# Designing a minibinder against a bacterial glutaredoxin

A methionine sits in a loop of this bacterial glutaredoxin, offering a flexible, nonpolar side chain near a helix and a second, more polar loop. That surface is the target of an 81-residue helical minibinder.

Target sequence: MNAKVIVYSTPSCPWCKRAKDYFKTNGIPFKDFDVSKDKAKAEEMVKKSGQMGVPVITIGSQVIVGFDKSKIDNLLGIH

Starting binder sequence: LDEISKRFIDVWVKFGDGSQPVMAELWAARKAARAAGLSSRGDIIRAARRARRRMKRRYRDDPKMLRIIDAVVDELERKLQ

The two are predicted to dock like this:
């Protein structure tokens, strides 16, 4: 199944850049929201994750705090 | 989202991307206080002040970060009062 990927990020976040580059390199479509200037998306991220740290990545209904490559690979079937 | 969480987000958006490390630490301090049963606005302000001291020790050689820490914590206290 093709799970929807969302990245909550800020421009200066190095791990956010690494996560987005990883999705681009692996041809994984994703939506990217800059939570430092979008209050609605910041609220959404906090509701889903319980934290204000970035990145927060959602894959379908799964919420991943930080760029946890092992968990992301497992959820997307990347080996 | 409760009112305290909304005040944190208001501060985060006000100071933007540069405040991210400070906001993350303040939020973590609130979570730790909540886990210890301390959830009043006064409790959160005290936790924020402790976090301010920790961050200022960590960043003591970074004058730009020291200014950000003070500005962000001052605004959070103002919004929680």
């Amino acid at each position: 199944m093709n799970a929807k990927v969302i990245v909550y990020s800020t421009p200066s976040c190095p791990w956010c850049k690494r996560a987005k580059d990883y999705f681009k390199t692996n041809g994984i479509p994703f939506k990217d929201f800059d939570v430092s200037k979008d209050k609605a998306k910041a609220e959404e991220m906090v509701k889903k994750s319980g934290q204000m740290g970035v990145p927060v990545i959602t894959i379908g209904s799964q919420v991943i705090v930080g760029f946890d490559k092992s968990k992301i690979d497992n959820l997307l079937g990347i080996h | 989202l409760d009112e305290i969480s909304k005040r944190f987000i208001d501060v985060w958006v006000k100071f933007g991307d540069g405040s991210q490390p400070v906001m993350a630490e303040l939020w973590a301090a609130r979570k730790a206080a909540r886990a210890a049963g301390l959830s009043s606005r006064g409790d959160i302000i005290r936790a924020a002040r402790r976090a301010r001291r920790r961050m200022k020790r960590r960043y003591r050689d970074d004058p730009k970060m020291l200014r950000i820490i003070d500005a962000v914590v001052d605004e959070l206290e103002r919004k929680l009062q």

All structures and binding changes here are a computational model's predictions, not observations. Each candidate mutates the binder and is compared with the baseline, the best design so far. The methionine is target Met52.

1. The first candidate puts leucine in place of Phe8, which touches target Met52, and phenylalanine in place of Gln20, which touches target Val54. The pair yields a predicted looser binder. Both contacts survive and Phe20 adds target Gly53, so the contacts do not explain the loss.

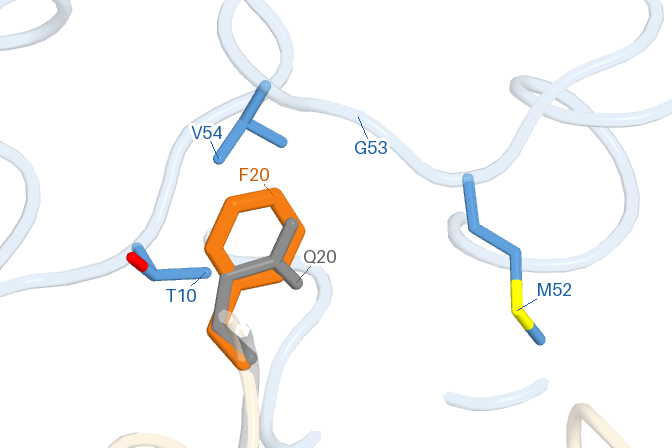
Phenylalanine (new, orange) in place of Gln20 (old, gray), with target Thr10, Met52, Gly53 and Val54 in blue. Here and below, any dashes link polar atoms that lie close in one sampled model; a bond that most other predictions lack is treated as absent in the text.

2. Tyrosine goes in place of Ile9, which lies against target Ala42, Glu43 and Val46, and valine in place of Trp12, which meets target Val35, Ala42, Met45 and Met52. This makes for a far worse binder in the model. Tyr9 broadens its contacts, but Val12 retains only Met52. Lost packing or crowding by tyrosine could be responsible.

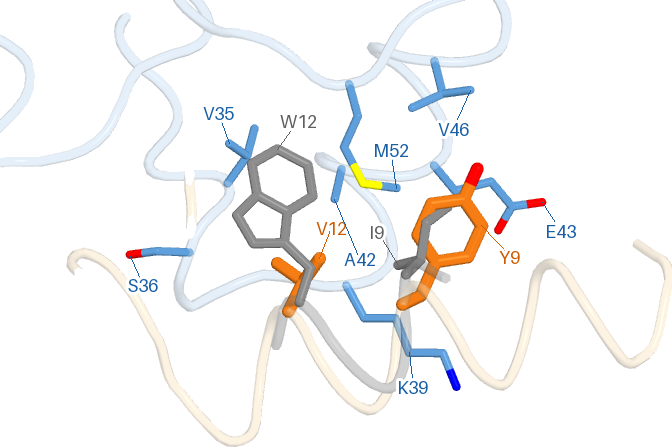
Tyrosine in place of Ile9 and valine in place of Trp12, near target Val35, Ala42 and Met52.

3. Lysine goes in place of Asp17, which hydrogen-bonds to target Thr10 and Ser12 and rests against Pro11. The modelled variant looks like a far worse binder than the baseline. Lys17 merely grazes Ser12. Aspartate can accept hydrogen bonds from hydroxyls and backbone amides, and the longer, positive lysine cannot, which probably explains the loss.

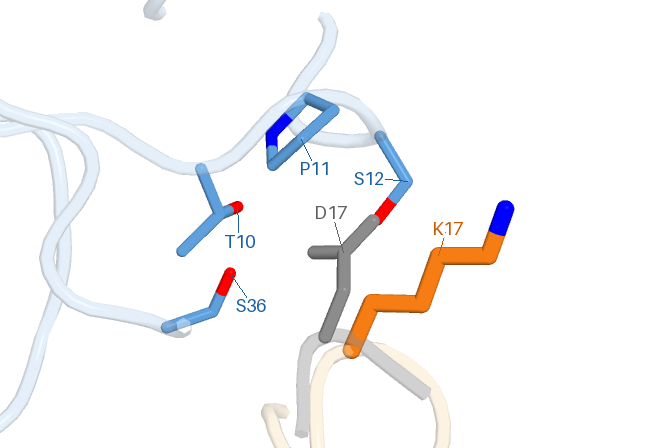
Lysine in place of Asp17, near target Thr10, Pro11 and Ser12.

4. Proline goes in place of Ala24, which has no lasting target contact. It yields a binder predicted to be about equivalent to the baseline and is not kept. Pro24 reaches target Met52 and Gly53, so added contact need not bring a gain.

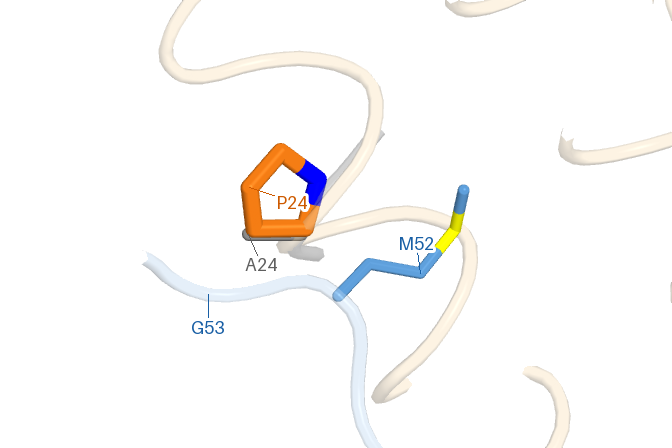
Proline in place of Ala24, beside target Met52 and Gly53.

5. Alanine goes in place of Pro21, which stays clear of the target, and phenylalanine in place of Trp27, which covers target Val46, Gly50, Gln51 and Met52 and hydrogen-bonds to the Gly50 backbone. The pair makes for a better predicted binder and becomes the baseline. Ala21 also stays clear, while Phe27 keeps all but Gly50, whose hydrogen bond passes to binder Lys31. The smaller ring may fit better, but neither mutation is tested alone.

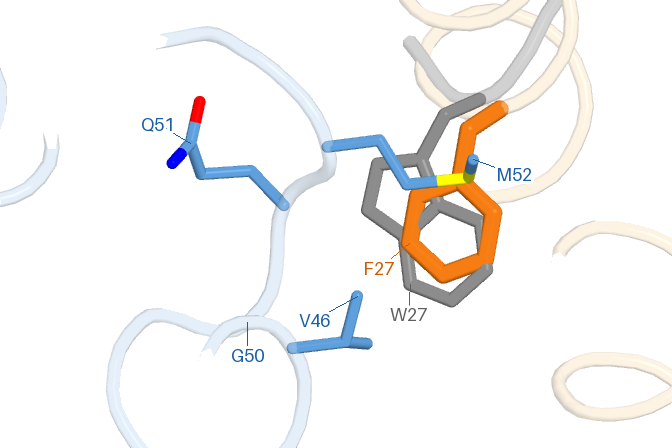
Phenylalanine in place of Trp27, near target Val46, Gly50, Gln51 and Met52.

6. Isoleucine goes in place of Phe27, the ring against target Val46, Gln51 and Met52. The modelled variant looks like a better binder and becomes the baseline. Ile27 touches only Met52, while binder Trp12 trades target Ala42 and Met45 for Thr10 and Ser36. The gain may come from the binder settling differently on the site.

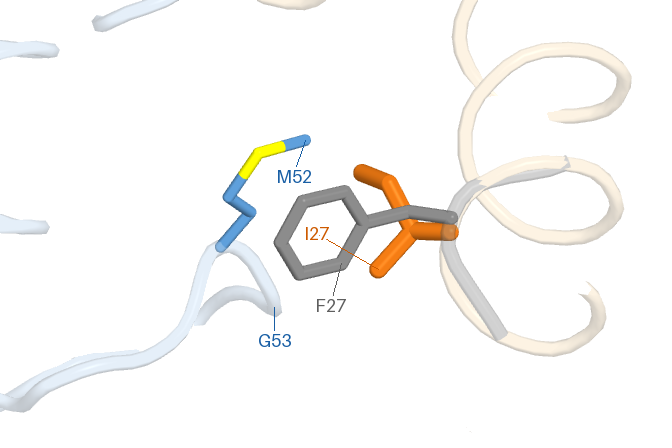
Isoleucine in place of Phe27, near target Met52 and Gly53, with the old binder overlaid on the new pose.

7. Threonine goes in place of Ser5, which only brushes target Val46 and Met52. It yields about the same predicted binding, so the baseline stands. Thr5 sits more fully against both, presumably through its extra methyl group, to no evident benefit.

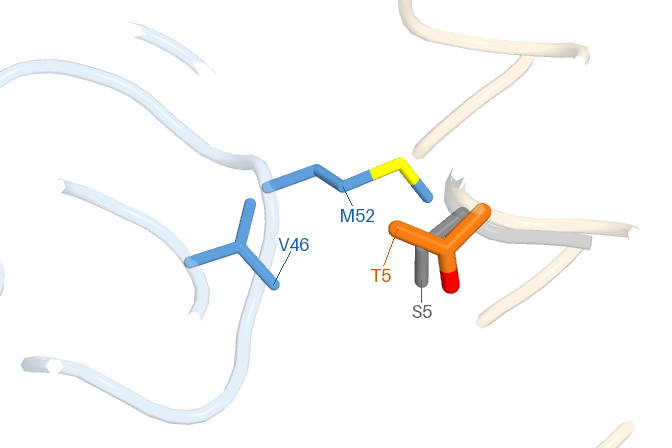
Threonine in place of Ser5, beside target Val46 and Met52.

8. Methionine goes in place of Gln20, which now hydrogen-bonds to target Thr10 and touches Cys13. This makes for a worse binder in the model. Met20 keeps contact with Thr10 but lacks the hydrogen bond, and binder Trp12 loses target Thr10 and Val54. The glutamine amide may help hold this particular arrangement.

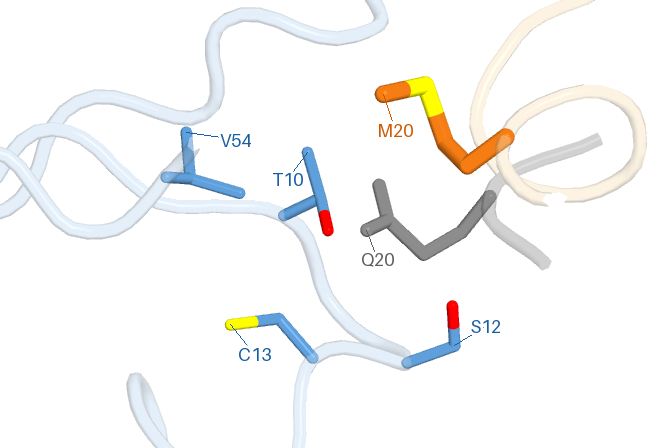
Methionine in place of Gln20, near target Thr10, Cys13 and Val54.

9. This candidate combines methionine in place of Gln20 (on target Thr10 and Cys13), phenylalanine in place of Ile27 (on target Met52) and threonine in place of Ile68 (outside the interface). The modelled variant looks far worse than the baseline. Phe27 regains target Val46 and Gln51, but Met20 lacks the Thr10 hydrogen bond, and binder Asp17 loses its backbone bond to target Ser36. Those losses may contribute, though no single mutation can be blamed.

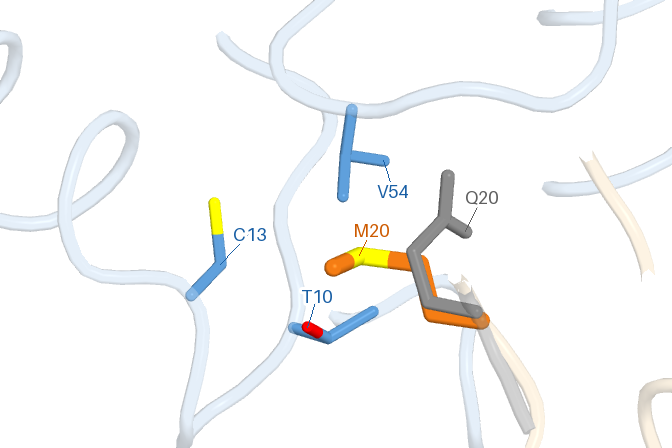
Methionine in place of Gln20, near target Thr10, Cys13 and Val54, with the old binder overlaid on the new pose.

10. Leucine goes in place of Ala48, in the binder's third helix and away from the target. It yields a binder computed to be about equivalent, and the baseline stays. Leu48 makes no lasting target contact either, which is probably why.

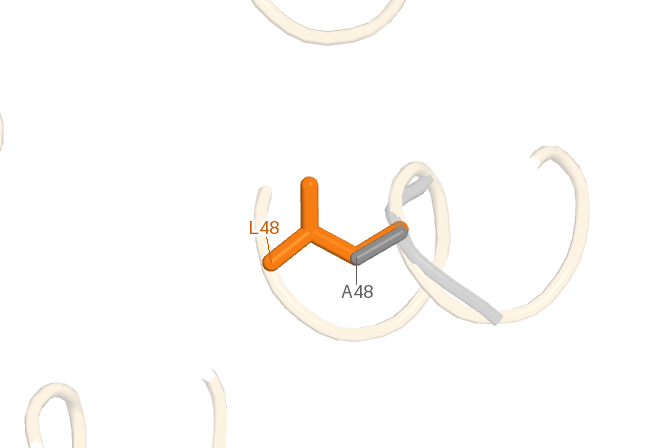
Leucine in place of Ala48, with no target residue close enough to draw.

11. Phenylalanine goes in place of Ile27, which touches target Met52, and serine in place of Asp62, in a loop outside the interface. The pair makes for a worse predicted binder. Phe27 recovers target Val46 and Gln51, and binder Trp12 returns to target Ala42 and Met45. This probably undoes the shift of candidate 6, although Ser62 could also matter.

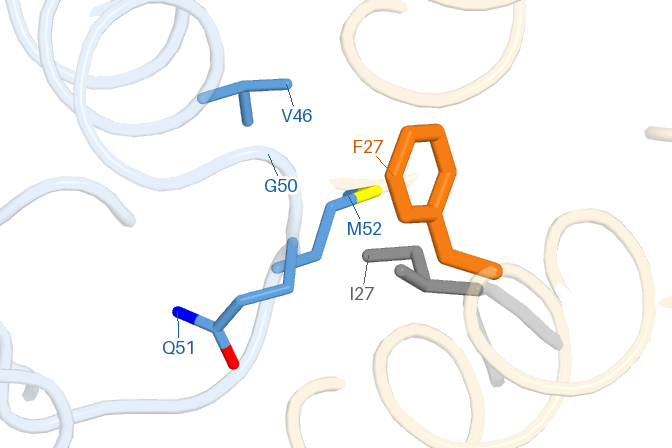
Phenylalanine in place of Ile27, near target Val46, Gln51 and Met52, with the old binder overlaid on the new pose.

12. Leucine goes in place of Trp12, which spans target Thr10, Val35, Ser36 and Val54, and threonine in place of Asp17, which hydrogen-bonds to target Thr10, Ser12 and Ser36. The modelled variant looks like a far worse binder. Leu12 keeps only Ser36, and Thr17 just skims target Ser36 and Lys37. As in candidate 3, losing the aspartate's hydrogen bonds is a likely cause.

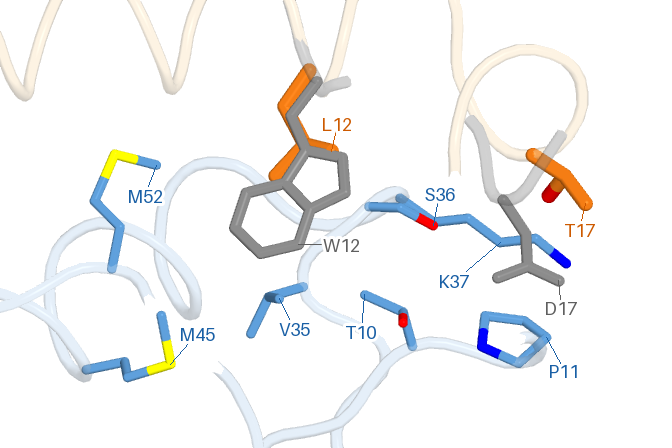
Leucine in place of Trp12 and threonine in place of Asp17, near target Thr10, Ser36 and Lys37.

13. Aspartate goes in place of Ile9 (on target Lys39, Ala42 and Glu43), asparagine in place of Trp12 (on target Thr10, Val35, Ser36 and Val54) and phenylalanine in place of Ile27 (on target Met52). Together they yield a far looser predicted binder. The model cannot place it reliably, so its contacts are unknown. Polar side chains on this nonpolar face, including an acid near Glu43, are plausible causes.

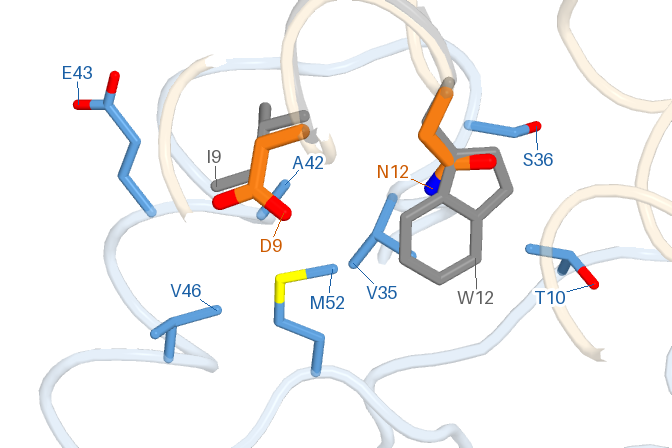
Asparagine in place of Trp12 and aspartate in place of Ile9, overlaid on the earlier pose near target Val35, Ala42 and Glu43.

14. Glutamate goes in place of Ile27, which rests on target Met52. It makes for a far worse binder in the model. Glu27 still touches Met52, but holding a charge against a nonpolar side chain is probably costly. Binder Arg7 also comes near target Lys39, a possible repulsion.

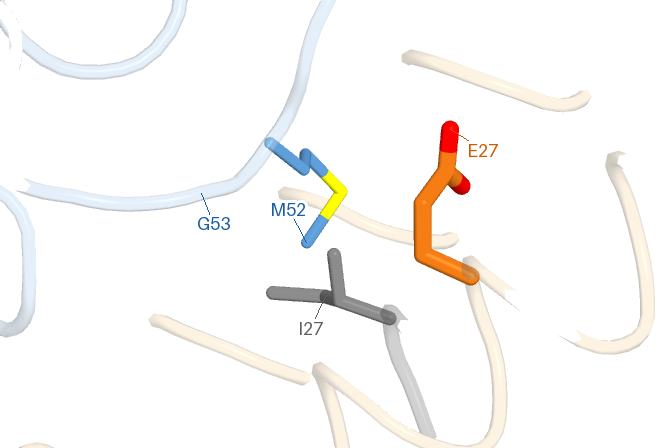
Glutamate in place of Ile27, beside target Met52 and Gly53.

15. This candidate combines leucine in place of Trp12 (on target Thr10, Val35, Ser36 and Val54), methionine in place of Gln20 (on target Thr10 and Cys13) and phenylalanine in place of Ile27 (on target Met52). The modelled variant looks like a better binder and becomes the baseline. The new side chains all meet Met52, as does binder Met23, and binder Lys31 again hydrogen-bonds to target Gly50. Each mutation has appeared in a losing candidate, so they seem to depend on one another. Perhaps the smaller leucine lets the others close around Met52.

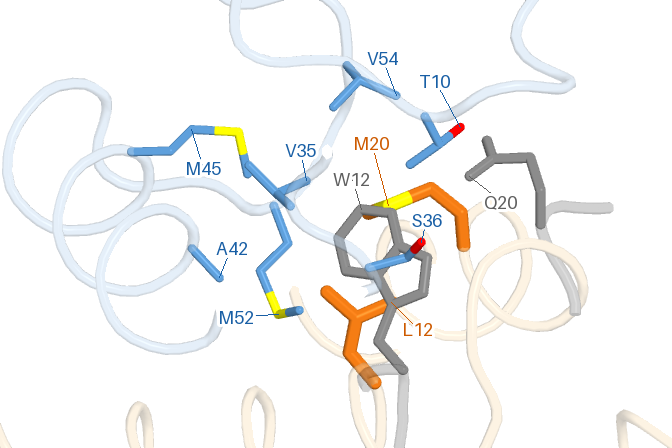
Leucine in place of Trp12 and methionine in place of Gln20, near target Thr10, Ser36, Met52 and Val54.

16. Glutamate goes in place of Gly18 and threonine in place of Ile68, neither in lasting contact with the target. They yield about the same predicted binding and are not kept. Both new residues remain outside the interface, and the result hints that Thr68 alone does not explain candidate 9.

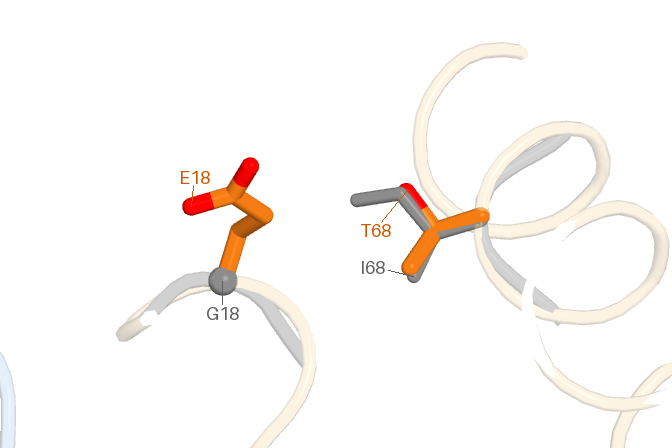
Glutamate in place of Gly18 and threonine in place of Ile68, with no target residue close enough to draw.

17. Tyrosine goes in place of Leu12 (on target Ser36 and Met52), glutamine in place of Met20 (on target Thr10, Met52 and Val54) and arginine in place of Lys56 (away from the target). These make for a worse predicted binder. Tyr12 adds target Val35, while Gln20 hydrogen-bonds to the Met52 backbone but stays packed only against Val54. The new bond may not compensate for disturbing the nonpolar cluster, though the mutations cannot be separated.

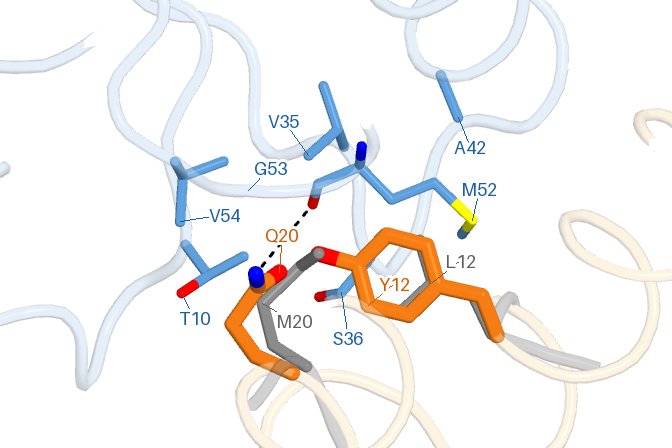
Tyrosine in place of Leu12 and glutamine in place of Met20, near target Val35, Met52 and Val54.

The best design is candidate 15, which carries Leu12, Met20, Ala21 and Phe27. It is predicted to bind far better than the start, with a confidently modelled interface.

Final binder sequence: LDEISKRFIDVLVKFGDGSMAVMAELFAARKAARAAGLSSRGDIIRAARRARRRMKRRYRDDPKMLRIIDAVVDELERKLQ

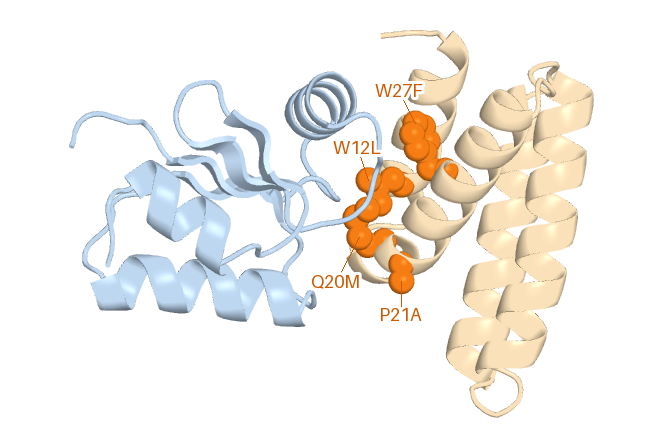
The final complex, with the target pale blue, the binder pale orange and side chains that differ from the start as orange spheres.

The predictions favor a binder that surrounds target Met52 with nonpolar side chains, here Phe8, Leu12, Met20, Met23 and Phe27. Positions 12, 20 and 27 are best chosen together: Trp12 does well with Gln20 and Ile27, while Leu12 with Met20 and Phe27 does better.

They also favor aspartate at binder position 17, hydrogen-bonding to target Thr10 and Ser12. Binder Ile9 lies along the target helix, and both candidates that replace it, alongside other mutations, fare much worse. The salt bridge from binder Asp10 to target Lys39 and the bond from binder Lys31 to target Gly50 appear in the final model but are not tested directly.

The predictions argue against replacing Asp17, putting an acid at position 27, or making positions 9 and 12 small and polar together. Mutations confined to sites outside the interface bring no predicted gain.